# Reshaping a nanobody against a DUF503 protein

The nanobody covered a helix and a neighbouring strand of its target, a DUF503 domain-containing protein from Bacillota. The helix offered charged and hydrophobic side chains, and the strand offered backbone hydrogen bonds. All structures and binding outcomes here were predicted by computer, not measured.

Target sequence: MFIYLLEVELLLEDCYSLKDKRRIIRSILDYARNQLKISSCEISNHDTYNLTRLGFVTISNQRNLAKDMLEQWLERIISYYPVQLQHYIIEER

Starting nanobody: QVQLVESGGGLVQAGGSLRLSCAASGYTDLIYSVGWFRQAPGKEREGVAAMRLKDGRTLYADSVKGRFTISRDKGKNTVYLQMDSLKPEDTATYYCAALLKLSPSYGTLQWGQGTQVTVSS

Backbone model:
Amino acid sequence: MFIYLLEVELLLEDCYSLKDKRRIIRSILDYARNQLKISSCEISNHDTYNLTRLGFVTISNQRNLAKDMLEQWLERIISYYPVQLQHYIIEER
Amino acid sequence: QVQLVESGGGLVQAGGSLRLSCAASGYTDLIYSVGWFRQAPGKEREGVAAMRLKDGRTLYADSVKGRFTISRDKGKNTVYLQMDSLKPEDTATYYCAALLKLSPSYGTLQWGQGTQVTVSS
Repeated sequence: MFIYLLEVELLLEDCYSLKDKRRIIRSILDYARNQLKISSCEISNHDTYNLTRLGFVTISNQRNLAKDMLEQWLERIISYYPVQLQHYIIEER
Repeated sequence: QVQLVESGGGLVQAGGSLRLSCAASGYTDLIYSVGWFRQAPGKEREGVAAMRLKDGRTLYADSVKGRFTISRDKGKNTVYLQMDSLKPEDTATYYCAALLKLSPSYGTLQWGQGTQVTVSS
């Protein structure tokens, strides 16, 4: 059994309120949950309207499948959403 | 450190083609994937195409599927964006960005300076 964690720190472009932040983050987290079937949440920076840290976790019987899913999700986040990746962490748990 | 230099932008008529290049230098072994992004004045930056270098897997925005092709030159650390059937709506500054793996578990995104593409009617 292989468990992988992806953490991303994102600067939200053109985001000037917690309402705008919540909309963007909800879209990202809902896609992960509903389309990719992975666990997701905002980890920190809840009170900062243009910065967020998000976490994603998946499990597989095959190490490369779990890691590849999260790497593909990372590439989709930075391509499809109005965010600037500050850094990411990807780890086996 | 990694440096990215875009080239190949310019003015072209609608229906025409351009080929953008993203030349990488420095510690290029750190590069995990390369992507193309674009931003028009007054609009949000959007992803256009990306390639994972280890296996060539690609991702395209719906707005450019069938018209744009991302590719690489294995020997030159260069990634290309072939843009065909260009439309005025494709007018933007185009950026390449490299997703870097700085350690087994940590990384960041490195940006180029951008190249202008203008598509006239």

Residues are numbered sequentially along each chain, without an antibody scheme. Substitutions always refer to the nanobody, whose binding loops are CDR1, CDR2 and CDR3. Each mutant was built from and compared with the best design so far, called the working design.

## 1. Positions 32, 106 and 107

Tyr32→Asp, Tyr106→Phe and Gly107→Lys made for a worse predicted binder, with no reliable pose. Tyr32 in CDR1 had hydrogen-bonded to target Glu71, which aspartate might repel. In CDR3, Tyr106 had rested against target His87, and Gly107 had paired backbones with target Tyr88.

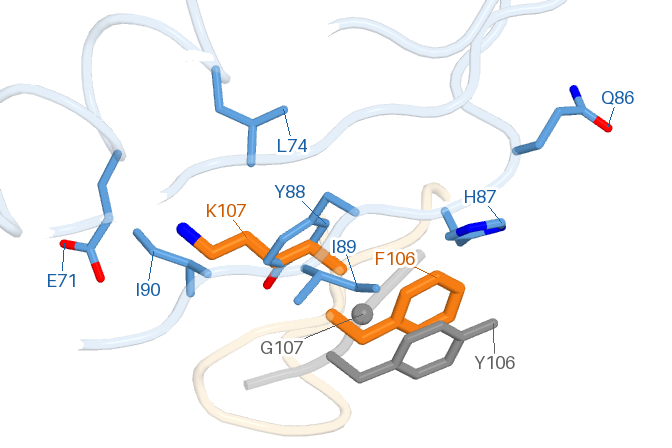
Tyr106→Phe and Gly107→Lys overlaid on the earlier pose near target His87 and Tyr88, with old side chains gray, new ones orange and target residues blue. Each close-up shows one of several predicted models, with close polar atoms joined by dashes; the text goes by what most predictions agree on, which may be fewer bonds.

## 2. Positions 100, 108 and 109

Predicted binding strength with Leu100→Val, Thr108→Tyr and Leu109→Gln seemed lower than for the working design. These CDR3 positions had supplied hydrogen bonds to target Tyr88 (Leu100) and Gln86 (Thr108), and hydrophobic contact with target Ile78 and Leu85 (Leu109). Without a dependable pose, the cause remained unclear.

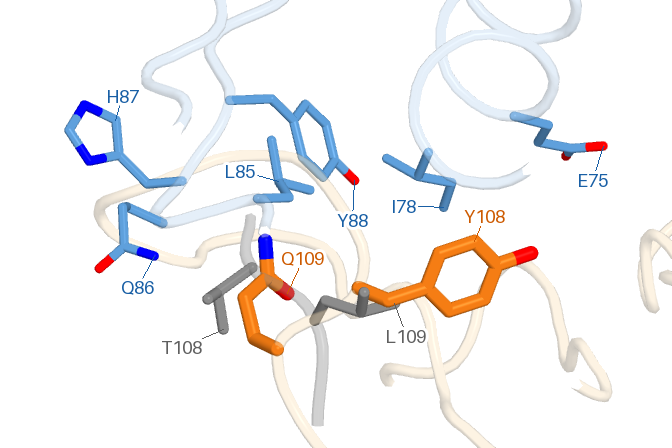
Thr108→Tyr and Leu109→Gln overlaid on the earlier pose near target Ile78, Leu85 and Gln86.

## 3. Positions 52, 100 and 101

Consider Arg52→Gln, Leu100→Arg and Lys101→Phe, which worsened predicted binding and left the pose uncertain. Neutral glutamine could not reproduce the salt bridges from CDR2's Arg52 to target Asp68 and Glu71. Removing Lys101's like charge near target Lys67 did not rescue the combination.

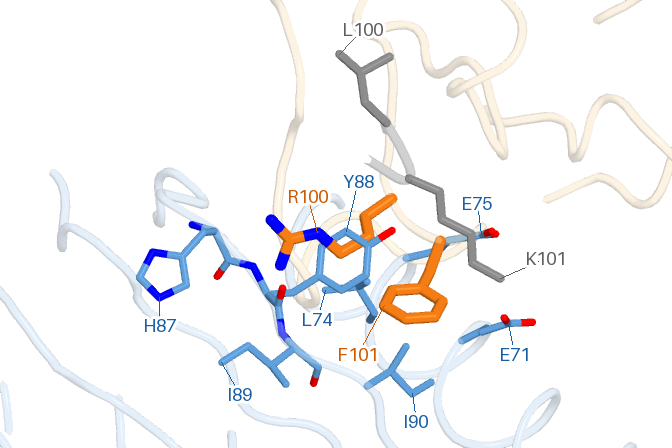
Leu100→Arg and Lys101→Phe overlaid on the earlier pose near target Glu71 and Tyr88.

## 4. Positions 32, 52 and 59

Tyr32→Asn, Arg52→Lys and Leu59→Trp left predicted binding about unchanged. Lysine, still positive, kept both salt bridges, while Asn32 lost contact with target Glu71. In CDR2, where Leu59 had only grazed the helix, tryptophan lay against target Ser79 and Tyr80 and hydrogen-bonded to the latter. Gain and loss may have cancelled, and the starting design was retained.

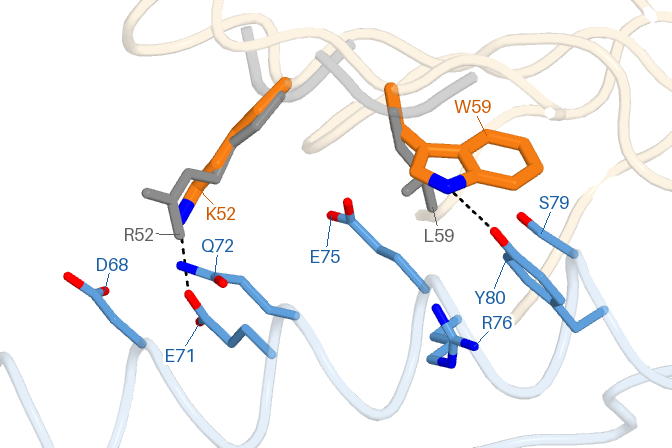
Arg52→Lys and Leu59→Trp beside target Asp68, Glu71, Ser79 and Tyr80.

## 5. Positions 99, 104 and 107

With Leu99→Gly, Pro104→Tyr and Gly107→Arg, all in CDR3, computed affinity fell and no convincing pose emerged. Glycine removed the side chain that had nestled against target Leu74 and Tyr88, while arginine may have crowded the backbone pairing at 107. Pro104 had merely brushed target Ile90.

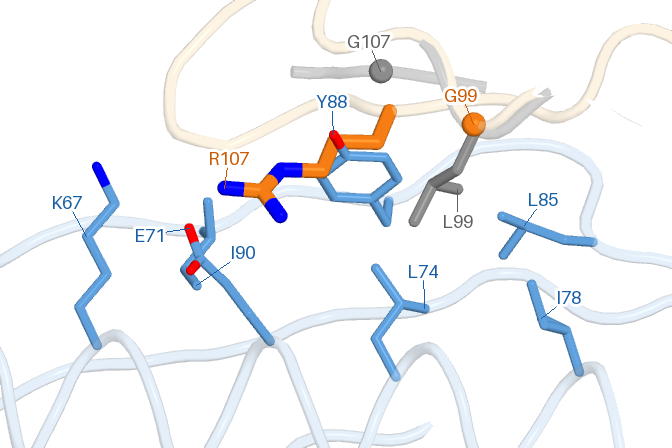
Leu99→Gly and Gly107→Arg overlaid on the earlier pose near target Leu74 and Tyr88.

## 6. Positions 33, 105 and 108

Ser33→Ala, Ser105→Phe and Thr108→Glu weakened modelled binding, leaving no trustworthy pose. Ser33 in CDR1 had scarcely reached target Glu75, but CDR3's Ser105 had paired backbones with target Ile90, and Thr108 had bonded to the backbone of target Gln86. Larger side chains may have disturbed this strand contact.

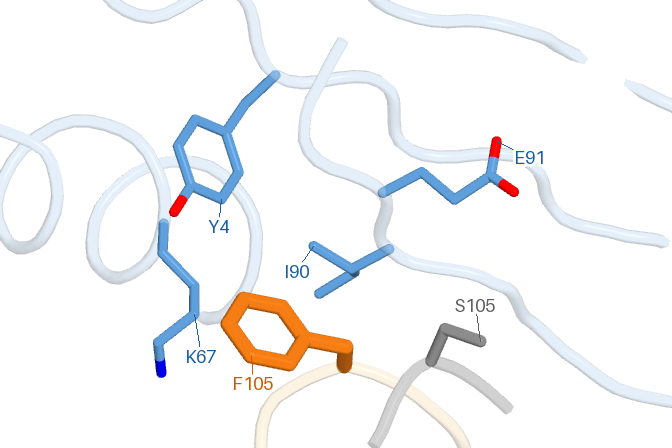
Ser105→Phe beside target Lys67, Ile90 and Glu91.

## 7. Positions 32, 100 and 105

Tyr32→His, Leu100→Ser and Ser105→Met gave a poorer predicted binder that could not be placed reliably. The original residues had bonded to target Glu71, Tyr88 and Ile90, respectively. The last two bonds used nanobody backbone atoms, so any harm there was probably indirect, perhaps through loop shape.

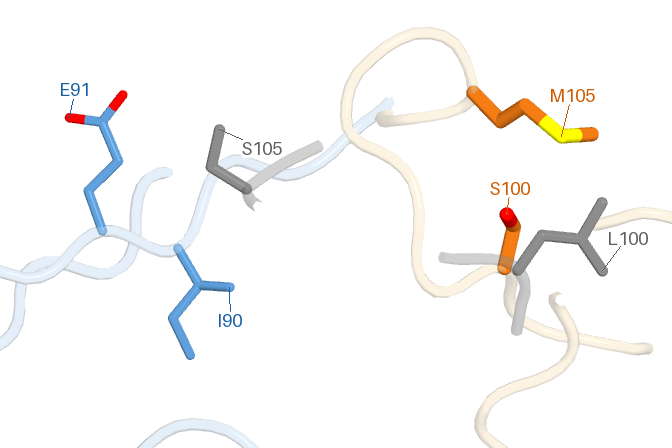
Leu100→Ser and Ser105→Met overlaid on the earlier pose near target Ile90 and Glu91.

## 8. Positions 33 and 59

Predicted binding with Ser33→Tyr and Leu59→Asp was stronger, and this mutant became the working design. Unlike the short serine, Tyr33 spread its ring across target Glu75 and Ile78 and hydrogen-bonded to target Ser79. Asp59 made no lasting contact, so tyrosine was the likelier contributor.

The neighbours also shifted. Tyr32 left target Glu71 to bond with target Tyr88, Arg52 exchanged target Asp68 for Glu75, and Leu99 reached target Ile78.

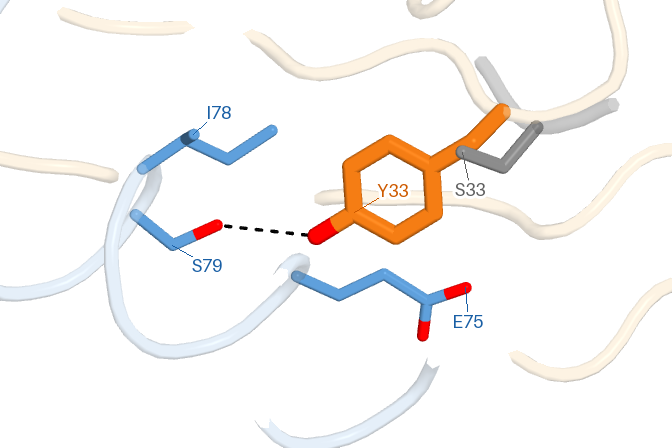
Ser33→Tyr beside target Glu75, Ile78 and Ser79.

## 9. Positions 32, 33 and 107

Consider Tyr32→Phe, Tyr33→His and Gly107→Leu, which sharply reduced predicted binding and left the pose unresolved. Phenylalanine lacked the hydroxyl for bonding to target Tyr88, histidine offered less reach toward target Ser79, and leucine added bulk at the backbone pairing. Any of these could have mattered.

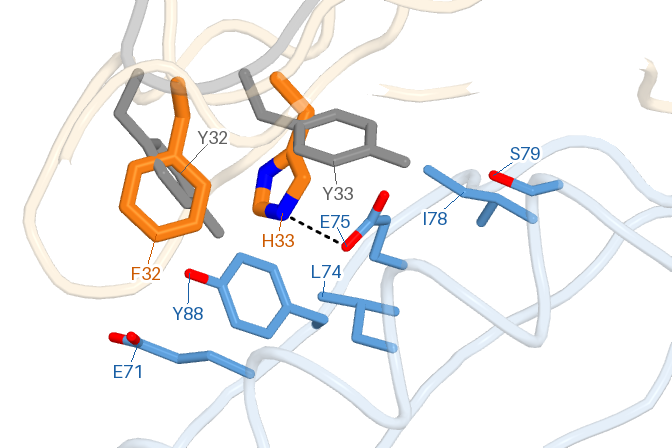
Tyr32→Phe and Tyr33→His beside target Glu75, Ser79 and Tyr88.

## 10. Positions 32, 59 and 109

Tyr32→Ile, Asp59→Leu and Leu109→Gln made for a far better predicted binder, and all three were carried forward. Ile32 rested against target Glu71 instead of bonding to target Tyr88. The restored Leu59 lightly touched target Gln72, Glu75 and Arg76, while Gln109 kept leucine's contact with target Leu85.

These modest changes did not explain so large a gain, though removing a negative charge near the helix's acidic residues may have helped. Gln109 had also appeared in mutant 2, showing how a combination can hide a tolerable substitution.

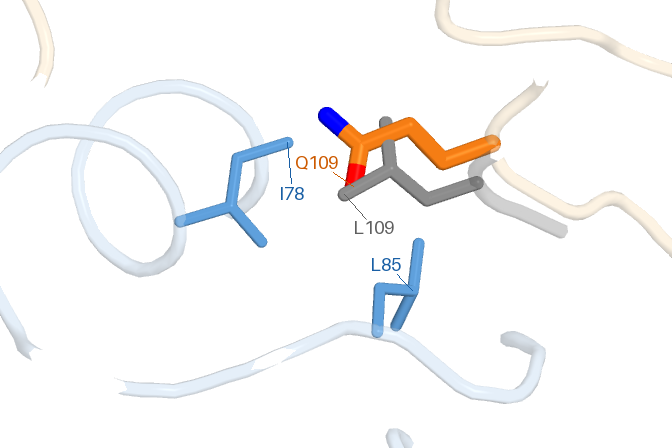
Leu109→Gln beside target Ile78 and Leu85.

## 11. Positions 33 and 108

With Tyr33→Asp and Thr108→Leu, expected affinity was far below the working design's, and no reliable pose remained. Aspartate replaced the ring against target Glu75 with a potentially repulsive charge. Leucine lacked threonine's hydroxyl for bonding to the backbone of target Gln86.

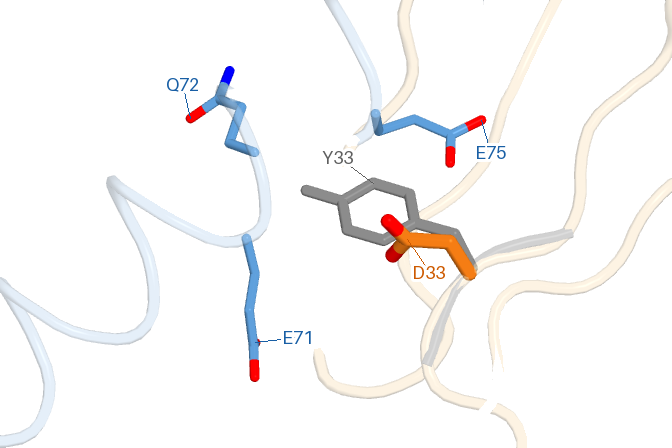
Tyr33→Asp overlaid on the earlier pose near target Glu71, Gln72 and Glu75.

## 12. Positions 33 and 99

Tyr33→Leu and Leu99→Phe greatly weakened predicted binding, with the nanobody's placement uncertain. Tyr33 had covered target Glu75, and Leu99 had fitted against target Leu74 and Tyr88. Both replacements were hydrophobic, suggesting that shape mattered too at one or both sites.

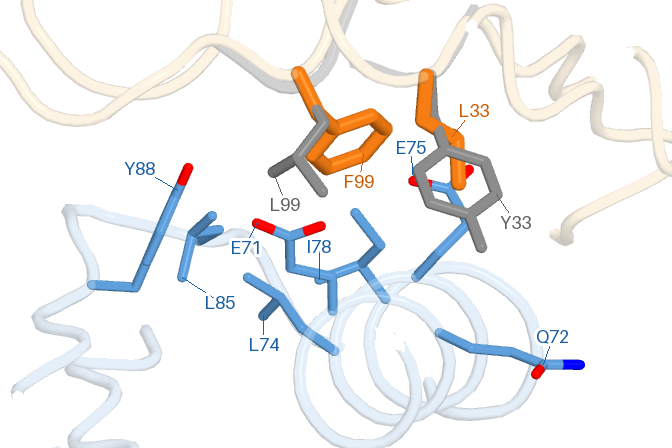
Tyr33→Leu and Leu99→Phe overlaid on the earlier pose near target Leu74, Glu75 and Tyr88.

## 13. Positions 32, 105 and 106

Ile32→Leu, Ser105→Arg and Tyr106→Asn produced a much worse predicted binder. Leu32 lost target Glu71 and only skimmed target Tyr88. Yet Arg105 kept its backbone pairing and added a salt bridge to target Glu91, while Asn106 stayed against target His87 and gained a hydrogen bond. The contacts did not account for the drop, a reminder that extra bonds guarantee nothing.

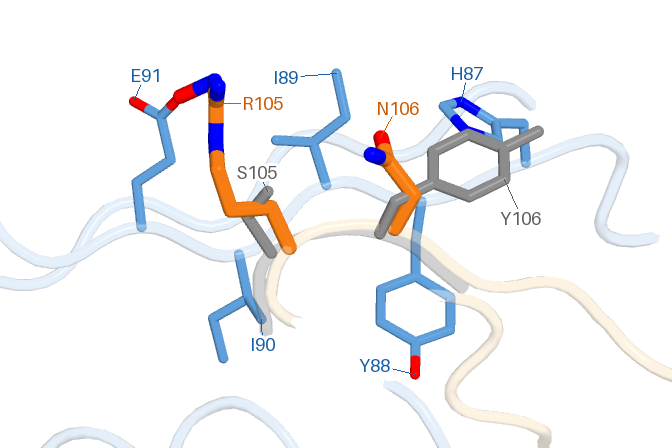
Ser105→Arg and Tyr106→Asn beside target His87, Ile90 and Glu91.

## 14. Positions 57, 104 and 106

Computed binding strength rose with Arg57→Ser, Pro104→Ser and Tyr106→Ser, giving a new working design. CDR2 position 57 had no stable contact before or after. Ser104 brushed target Lys67 instead of Ile90, and Ser106 gave up target His87 for faint contact with Tyr88 and Ile89. Serines may have let CDR3 settle more comfortably, but the contacts offered no clear explanation.

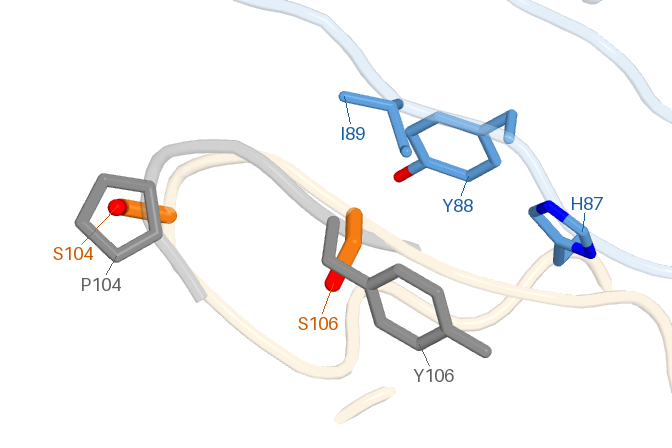
Pro104→Ser and Tyr106→Ser beside target His87, Tyr88 and Ile89.

## 15. Positions 106, 107 and 109

Consider Ser106→Asp, Gly107→Ala and Gln109→Glu, which lowered predicted binding steeply and yielded no dependable pose. Gln109 had by then also been hydrogen-bonding to the backbone of target Leu85, and glutamate lacked its side-chain donor. The added negative charges, or alanine's methyl group near target Tyr88, could also have been responsible.

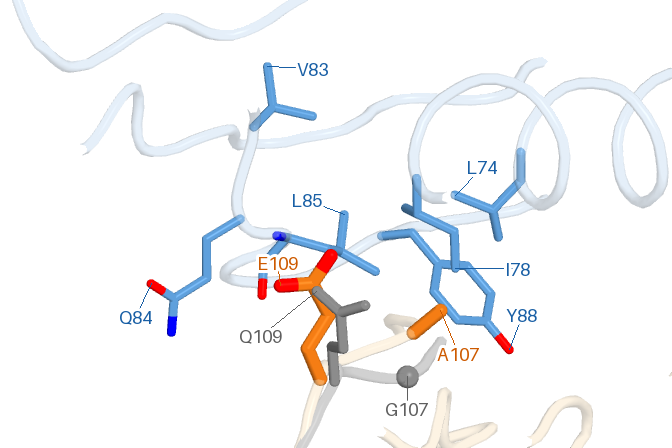
Gly107→Ala and Gln109→Glu overlaid on the earlier pose near target Leu85 and Tyr88.

## 16. Positions 53 and 107

Leu53→Ile and Gly107→Phe made for a far weaker predicted binder, without a credible pose. Leu53 in CDR2 had held no regular target contact, so suspicion fell on Gly107. Glycine needs little room and permits unusual backbone angles, and either property might have supported its pairing with target Tyr88.

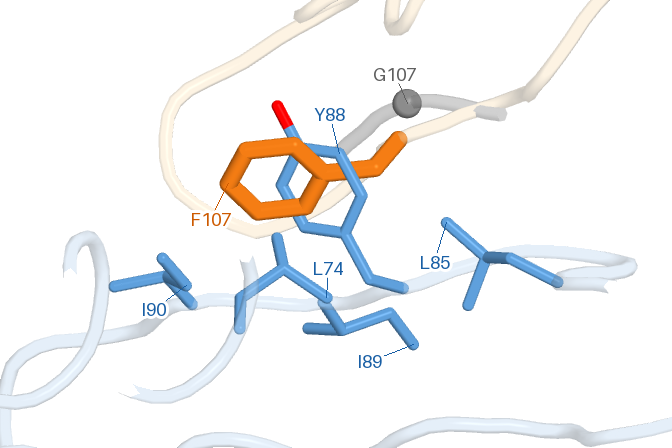
Gly107→Phe overlaid on the earlier pose near target Leu74, Leu85 and Tyr88.

## What this target wants from a binder

Mutant 14 was the best design overall, with a confidently modelled interface and far better predicted binding than the start. It carried Tyr32→Ile, Ser33→Tyr, Arg57→Ser, Pro104→Ser, Tyr106→Ser and Leu109→Gln.

Final nanobody: QVQLVESGGGLVQAGGSLRLSCAASGYTDLIIYVGWFRQAPGKEREGVAAMRLKDGSTLYADSVKGRFTISRDKGKNTVYLQMDSLKPEDTATYYCAALLKLSSSSGTQQWGQGTQVTVSS

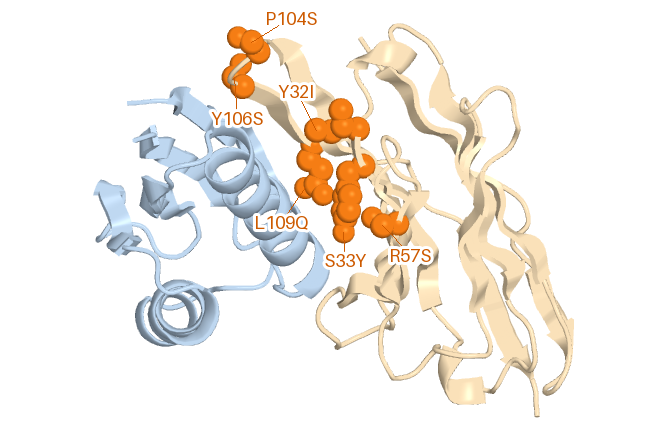
The final complex, with the target pale blue, the nanobody pale orange and side chains differing from the start shown as orange spheres.

Along the helix, the predictions favored tyrosine at 33, spanning target Glu75, Ile78 and Ser79, and a positive charge at 52, finally paired with target Glu75. They also favored leucine at 99 against target Leu74, Ile78 and Tyr88. Ile32 and Leu59 belonged to the best combination, though Ile32 was not among its final contacts.

Along the strand, they favored Ser105 and Gly107 pairing backbones with target Ile90 and Tyr88, and the neutral, polar Thr108 and Gln109 bonding to the backbone of target Gln86 and Leu85. Serines suited 104 and 106. The unaltered framework added salt bridges from Glu44 to target Arg23 and from Arg45 to target Glu13, with Phe37 against target Ile78.

The predictions argued against adding any side chain at 107, enlarging 105, or replacing Tyr33, Leu99, Leu100 or Thr108, since every such mutant fared worse. No substitution was tested alone, however, so these preferences remained inferences from combinations.